# An antibody Fv against a KATNIP domain-containing protein

The target, a KATNIP domain-containing protein from Neoptera, or possibly one domain of it: MLDLEIVPERSLGCDAWEFVLGMHFSQSVAIIQSQVGTIRGVQVLYSDQNPLSVDLVINMPQDGIRLIFDPVAQRLKVIEIYNMKLVKLRYR

The starting antibody Fv, numbered sequentially along each chain: VH: EVQLVESGGGLVQPGGSLRLSCAASGFSFGPSMIHWVRQAPGKGLEWVASIWILVDERYYADSVKGRFTISADTSKNTAYLQMNSLRAEDTAVYYCARDRDGEVNLFDWYFHYWGQGTLVTVSS VL: DIQMTQSPSSLSASVGDRVTITCRASQSIGGGFAWYQQKPGKAPKLLIYSASTLASGVPSRFSGSRSGTDFTLTISSLQPEDFATYYCQQSYDLSPTFGQGTKVEIK

Structure prediction before any mutation:
Amino acid sequence: MLDLEIVPERSLGCDAWEFVLGMHFSQSVAIIQSQVGTIRGVQVLYSDQNPLSVDLVINMPQDGIRLIFDPVAQRLKVIEIYNMKLVKLRYR
Amino acid sequence: EVQLVESGGGLVQPGGSLRLSCAASGFSFGPSMIHWVRQAPGKGLEWVASIWILVDERYYADSVKGRFTISADTSKNTAYLQMNSLRAEDTAVYYCARDRDGEVNLFDWYFHYWGQGTLVTVSS
Amino acid sequence: DIQMTQSPSSLSASVGDRVTITCRASQSIGGGFAWYQQKPGKAPKLLIYSASTLASGVPSRFSGSRSGTDFTLTISSLQPEDFATYYCQQSYDLSPTFGQGTKVEIK
Repeated sequence: MLDLEIVPERSLGCDAWEFVLGMHFSQSVAIIQSQVGTIRGVQVLYSDQNPLSVDLVINMPQDGIRLIFDPVAQRLKVIEIYNMKLVKLRYR
Repeated sequence: EVQLVESGGGLVQPGGSLRLSCAASGFSFGPSMIHWVRQAPGKGLEWVASIWILVDERYYADSVKGRFTISADTSKNTAYLQMNSLRAEDTAVYYCARDRDGEVNLFDWYFHYWGQGTLVTVSS
Repeated sequence: DIQMTQSPSSLSASVGDRVTITCRASQSIGGGFAWYQQKPGKAPKLLIYSASTLASGVPSRFSGSRSGTDFTLTISSLQPEDFATYYCQQSYDLSPTFGQGTKVEIK
């Protein structure tokens, strides 16, 4: 189970890494790939029909976390924690 | 509908080169991941290479590393497999494949869509 | 390298038979596992992914299960269109490997 710190309106992460609002999609992917032993089952969701008008999403269903990116700029705009039972959270 | 059409197969001598193409339609090519899987005549399946086009990340089986290069051209909706220093054991039907619609799995790859295959024969 | 060992390598069966094919991984792979069907001259077709999830359009007579590193494909009542070769695949470590195949033939 991941043990993460929430910095409201800014980031979600730990001592080793963090997802920061405004971060490029490729940076977020690199973080996740570096955590292959810890983070599993990761999906990237996109629209086959409307790829530039539907948000680009990294879904981490084993952790209850969703990273939502603008599809044109490919910048992180929402960090969504949708199942708080799957992740240990600390606020700051 | 999703379509993947391989081309470029043929007869080539050992040590030669060949470029395979995988023409894609019916899905958003730019965000996707494309895979090459081969099958020697009368044999089983072997994964060869993959490209995640969105971030230009490329993955190769050890058996082809250094000899094969996977690439993609988003203006043509086409993935390529450049095969150099070909050997007799590279003789196979080469398939391109894709995971399911609207999705790339970072770790768990499953081949939901397959092309028809193109035959590569490496022989003197 | 994760090796996937299928058994049997071939079997003969009649329409209506219950057929079971087994695949063993050389190490723990969790549920990162799939089954494929292939008919002569055709591309493989995905049947089961994530060990037990039925792919779109696959008949419910096909099912997959896992016990540790052993994975099983079951066809509850074999149909004429099910005579084919079946392959297992691990999808654990970004280097997918396949079993050697199991040929299901008409008795």

The site combined a helical face, running from target F25 to V36, with a strand around V44 and loops bearing R40, Y46 and D48. Heavy-chain CDR-H2 met the helical face, CDR-H3 paired its backbone with target V42, V44 and Y46, and CDR-H1 lay beside Y46 and D48. The light chain reached target R40.

All structures and binding outcomes here were computed, not measured.

## Step 1: heavy-chain G102V and light-chain Y92D

Heavy-chain G102V with light-chain Y92D drew a prediction of much worse binding than the starting design. The backbone of G102 had hydrogen-bonded to target Y46 and D48, while Y92 had lain against target R40 and bonded to it through its backbone. The variant could not be placed reliably on the target, leaving the cause unresolved.

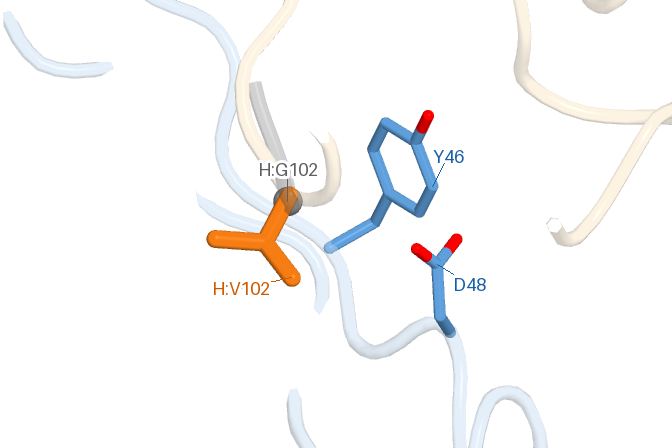
Heavy-chain G102V near target Y46 and D48, with the old side chain gray, the new one orange and target residues blue. Dashes in these pictures mark polar contacts in a single prediction; a bond that most other predictions lack is treated as absent in the text.

## Step 2: heavy-chain V55Y and G102W

With heavy-chain V55Y and G102W in place, the Fv was predicted to bind far more loosely. V55 had rested on target F25 and S26. Again no dependable complex emerged. Both failed variants replaced G102, suggesting that this stretch needed glycine's small size or flexibility, though neither isolated it.

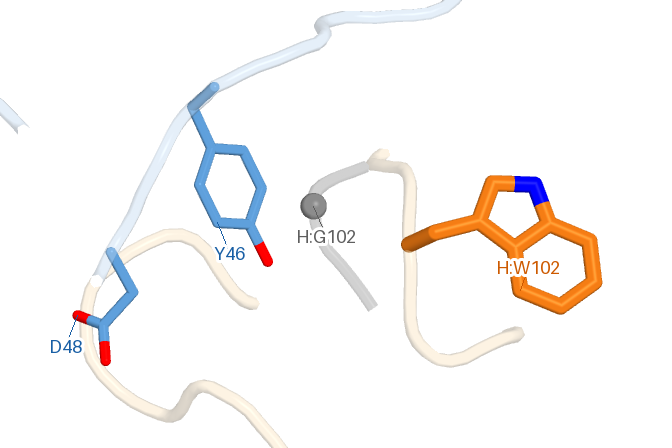
Heavy-chain G102W near target Y46 and D48.

## Step 3: heavy-chain S32L and F107Y

Heavy-chain S32L and F107Y were expected to leave the Fv less able to bind. Like the serine, L32 only grazed target Y46. F107 had nestled among target I32, Q33, V36, R40 and V42; tyrosine added hydrogen bonds to the backbone of I32 and Q33 but lost V42. Heavy-chain S28 also lost its bond to target D48. The new polar contacts apparently did not compensate.

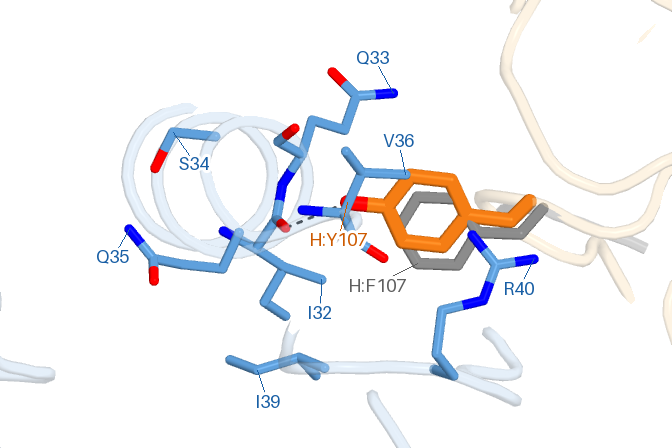
Heavy-chain F107Y among target I32, Q33, V36 and R40.

## Step 4: heavy-chain P31L

For heavy-chain P31L, the computed result was a large gain in binding, and it became the running best. Leucine lay against target Y46, as proline had. Nearby, heavy-chain S28 traded packing on target D48 for hydrogen bonds to the backbone of S47 and D48, and heavy-chain S32 bonded to Y46. Removing proline's rigid ring may have let CDR-H1 settle more closely.

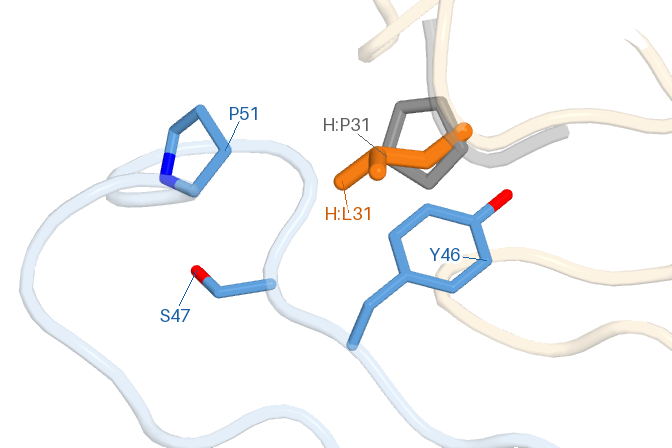
Heavy-chain P31L beside target Y46, S47 and P51.

## Step 5: heavy-chain W52F

The prediction for heavy-chain W52F was no real difference, so the running best stood. The smaller ring covered the same target residues, F25, V29 and V44. Added packing elsewhere accompanied lost hydrogen bonds from heavy-chain S32 to target Y46 and heavy-chain E57 to target Q33. Either aromatic seemed to suit this nonpolar patch.

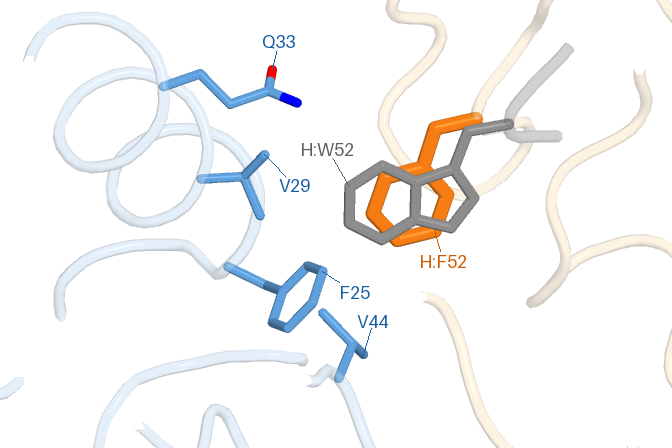
Heavy-chain W52F against target F25, V29 and V44.

## Step 6: heavy-chain F27L and E103L

Once heavy-chain F27L and E103L were introduced, modelled binding was looser. F27 had leaned on target D48, which leucine scarcely reached. L103 lay against target Q43 and L45 but could not keep glutamate's hydrogen bond to Q43. The salt bridge from heavy-chain R98 to target D48 also disappeared, so a weaker hold on that loop was one possible cause.

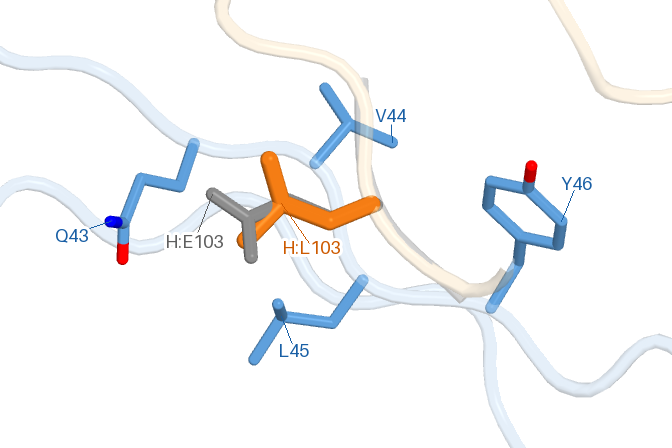
Heavy-chain E103L beside target Q43 and L45.

## Step 7: heavy-chain D101S

Heavy-chain D101S was predicted to leave the Fv about as able to bind as before, and was not kept. Serine replaced a like-charge approach to target D48 with a hydrogen bond. That looked favorable, but heavy-chain S28 lost contacts with target Y46 and S47, perhaps cancelling the benefit.

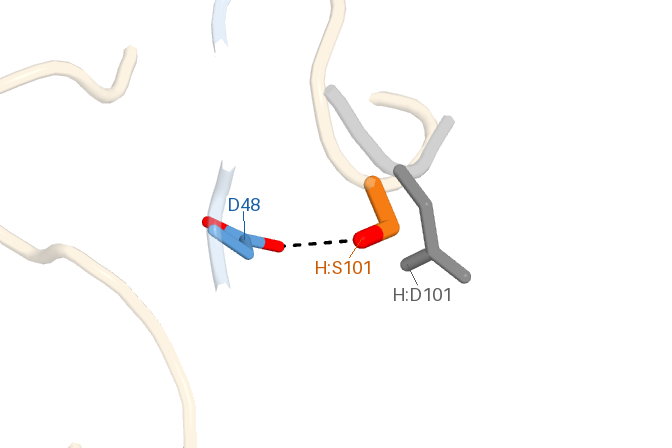
Heavy-chain D101S beside target D48.

## Step 8: heavy-chain E57K, R98K and F107L

Heavy-chain E57K, R98K and F107L together gave a large predicted loss relative to the running best. K57 touched target V29 instead of bonding to Q33. K98 retained the positive charge but neither arginine's salt bridge to target D48 nor its hydrogen bond to Y46, suggesting that reach and geometry mattered. L107 gave up target I32 and picked up I39. Any of these could have contributed.

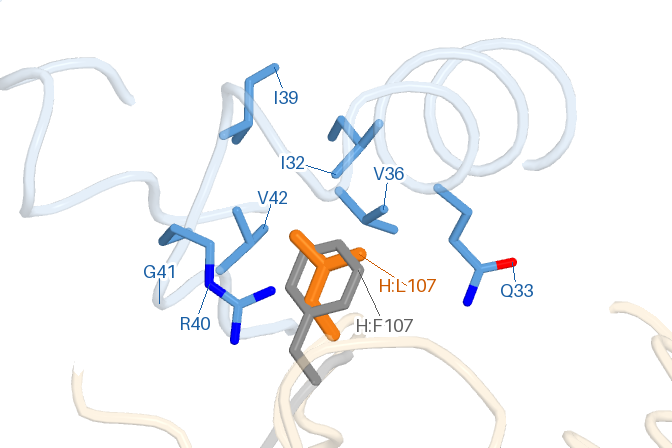
Heavy-chain F107L among target I32, Q33, V36, I39, R40 and V42.

## Step 9: heavy-chain F27K and F107M

For heavy-chain F27K with F107M, the computed verdict was much worse binding. K27 only brushed target D48, despite their opposite charges, and heavy-chain S28 lost its hydrogen bonds to target S47 and D48. M107 reached target I39 but left Q33 and V42. Flexible side chains seemed poor substitutes for these rings, although their effects could not be separated.

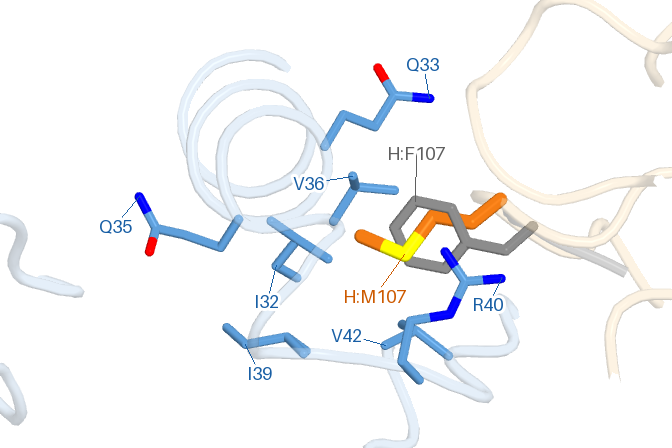
Heavy-chain F107M among target I32, Q33, V36, I39, R40 and V42.

## Step 10: heavy-chain L31T, V55E and G102Y

Carrying heavy-chain L31T, V55E and G102Y, the Fv was expected to bind much more loosely. T31 still met target Y46, and E55 kept valine's contacts while adding a hydrogen bond to target S26. Y102 preserved the backbone pairing with Y46 but lost the bond to D48, and heavy-chain S28 released the target's backbone. The result again fitted a preference for glycine at 102, without proving it.

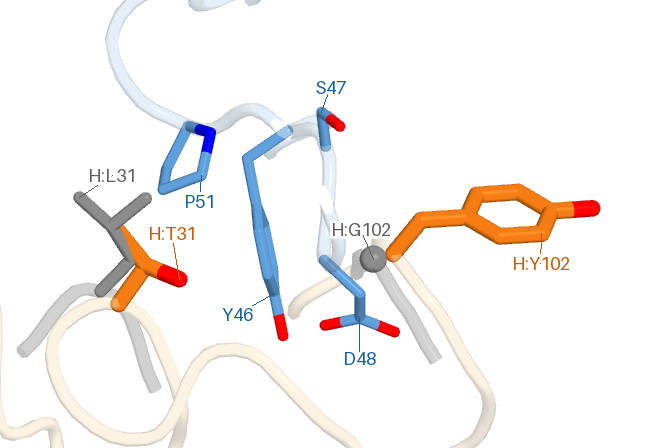
Heavy-chain G102Y and L31T near target Y46, S47, D48 and P51.

## Step 11: heavy-chain S28Y, S32V and R98N

Heavy-chain S28Y, S32V and R98N were predicted to leave the Fv far less able to bind. Y28 reached target P51 and kept its backbone bond to D48, but lacked serine's side-chain bonds. V32 could not hydrogen-bond to target Y46, and the short, neutral N98 made no lasting contact. Much of the polar network around Y46 and D48 had gone, which probably explained the loss.

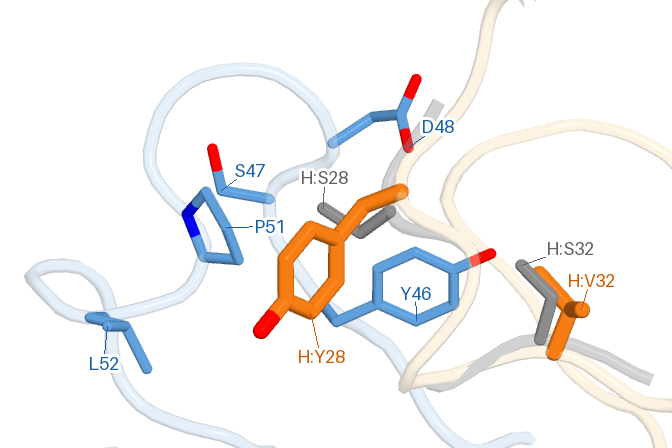
Heavy-chain S28Y and S32V near target Y46, S47, D48 and P51.

## Step 12: heavy-chain S28A and E57Q

Computed binding for heavy-chain S28A with E57Q showed a gain, and both replacements joined P31L in the running best. Alanine gave up serine's side-chain hydrogen bonds but kept the backbone bond to target D48 and fitted against Y46, D48 and P51. Q57 bonded to target Q33 as glutamate had, without the charge. Heavy-chain L31 and L54 gained packing on target P51 and L56, respectively. Closer packing may have outweighed the lost bonds, though neither replacement was tried alone.

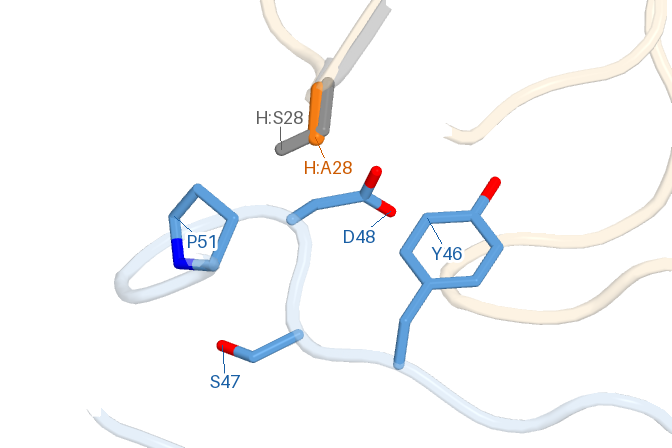
Heavy-chain S28A beside target Y46, S47, D48 and P51.

## Step 13: heavy-chain W52F

On this background, the prediction for heavy-chain W52F was essentially no difference, and tryptophan stayed. Phenylalanine again covered target F25, V29 and V44. Heavy-chain Q57 lost its bond to target Q33 while heavy-chain Y59 and L106 gained contacts there, apparently an even exchange.

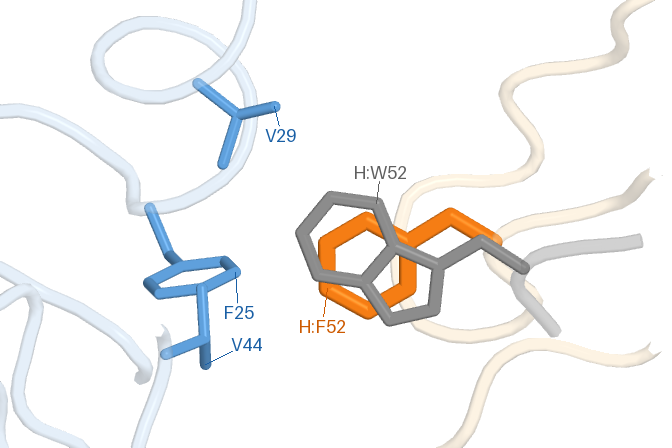
Heavy-chain W52F against target F25, V29 and V44.

## Step 14: heavy-chain D99N and E103I, light-chain Y92E

Once heavy-chain D99N and E103I and light-chain Y92E were introduced, the Fv was predicted to bind more tightly, and all were carried forward. N99 hydrogen-bonded to target Y46, whereas aspartate had made no stable contact. I103 lay against target Q43 as well as L45. Light-chain E92 lost tyrosine's contact with target R40 and formed no salt bridge.

Removing negative charges from CDR-H3, near target D48, may have helped. Leucine at 103 had made similar contacts in a losing variant, however, so isoleucine's packing alone could not be credited.

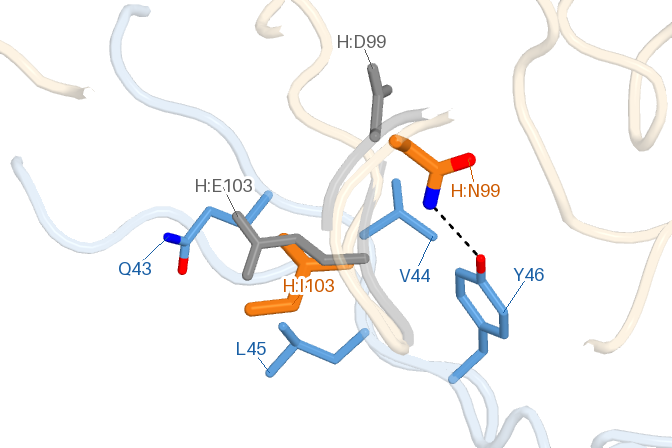
Heavy-chain E103I and D99N beside target Q43, L45 and Y46.

## Step 15: heavy-chain W52F

Heavy-chain W52F was expected to leave this Fv about as able to bind, and was not adopted. Phenylalanine kept target F25 and V44 but lost V29, which heavy-chain V55 and L106 now touched. Heavy-chain Q57 again lost its bond to target Q33. Neighbors seemed to make up for the smaller ring.

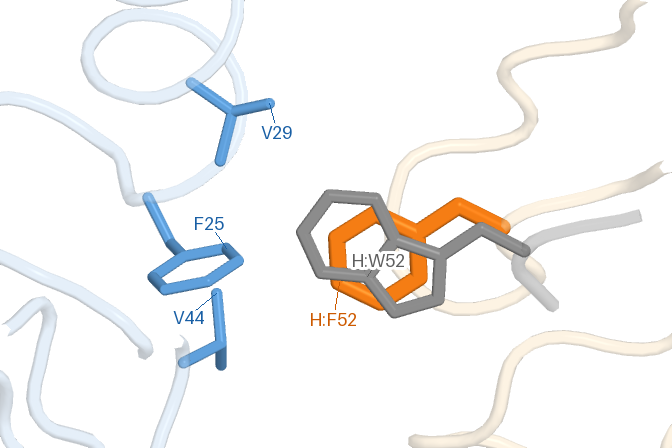
Heavy-chain W52F near target F25, V29 and V44.

## The overall best

The design from step 14 was best, with far better predicted binding than the start and a confidently modelled interface. It carried heavy-chain S28A, P31L, D99N, E57Q and E103I, plus light-chain Y92E.

Its sequence: VH: EVQLVESGGGLVQPGGSLRLSCAASGFAFGLSMIHWVRQAPGKGLEWVASIWILVDQRYYADSVKGRFTISADTSKNTAYLQMNSLRAEDTAVYYCARNRDGIVNLFDWYFHYWGQGTLVTVSS VL: DIQMTQSPSSLSASVGDRVTITCRASQSIGGGFAWYQQKPGKAPKLLIYSASTLASGVPSRFSGSRSGTDFTLTISSLQPEDFATYYCQQSEDLSPTFGQGTKVEIK

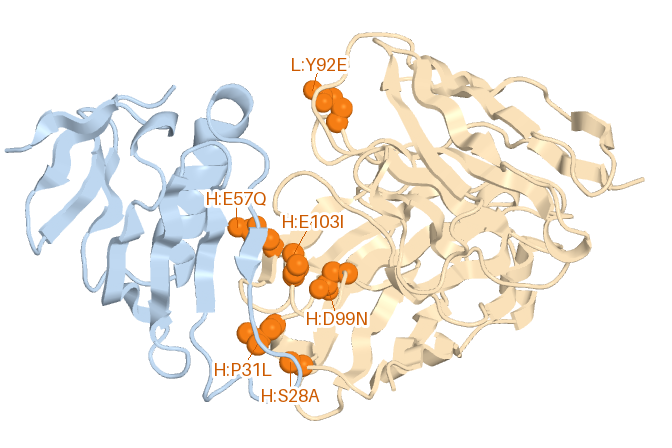
The final complex, with the target pale blue, the binder pale orange and side chains differing from the start as orange spheres.

## What the target wanted

Around target Y46, D48 and P51, the predictions favored heavy-chain leucine over proline at 31, the only gain traced to a single replacement. The best design also had a small side chain at heavy-chain 28, phenylalanine at 27, a neutral hydrogen-bonding residue at 99 and arginine at 98 to hold both Y46 and D48. Along the target strand, it kept backbone pairing through heavy-chain G102, V104 and L106, with nonpolar I103 alongside.

On the helical face, the predictions accepted tryptophan or phenylalanine at heavy-chain 52, beside nonpolar L54 and V55. They favored designs with hydrogen-bonding partners for target Q33 at heavy-chain 57 and 59, and phenylalanine at 107 between target I32, V36 and V42. Light-chain contact with target R40 appeared dispensable.

The changes to avoid, by these predictions, were adding bulk at heavy-chain 102 and replacing heavy-chain F27, R98 or F107, although each was tested only alongside other replacements. An added hydrogen bond or a relieved charge clash did not by itself ensure better predicted binding.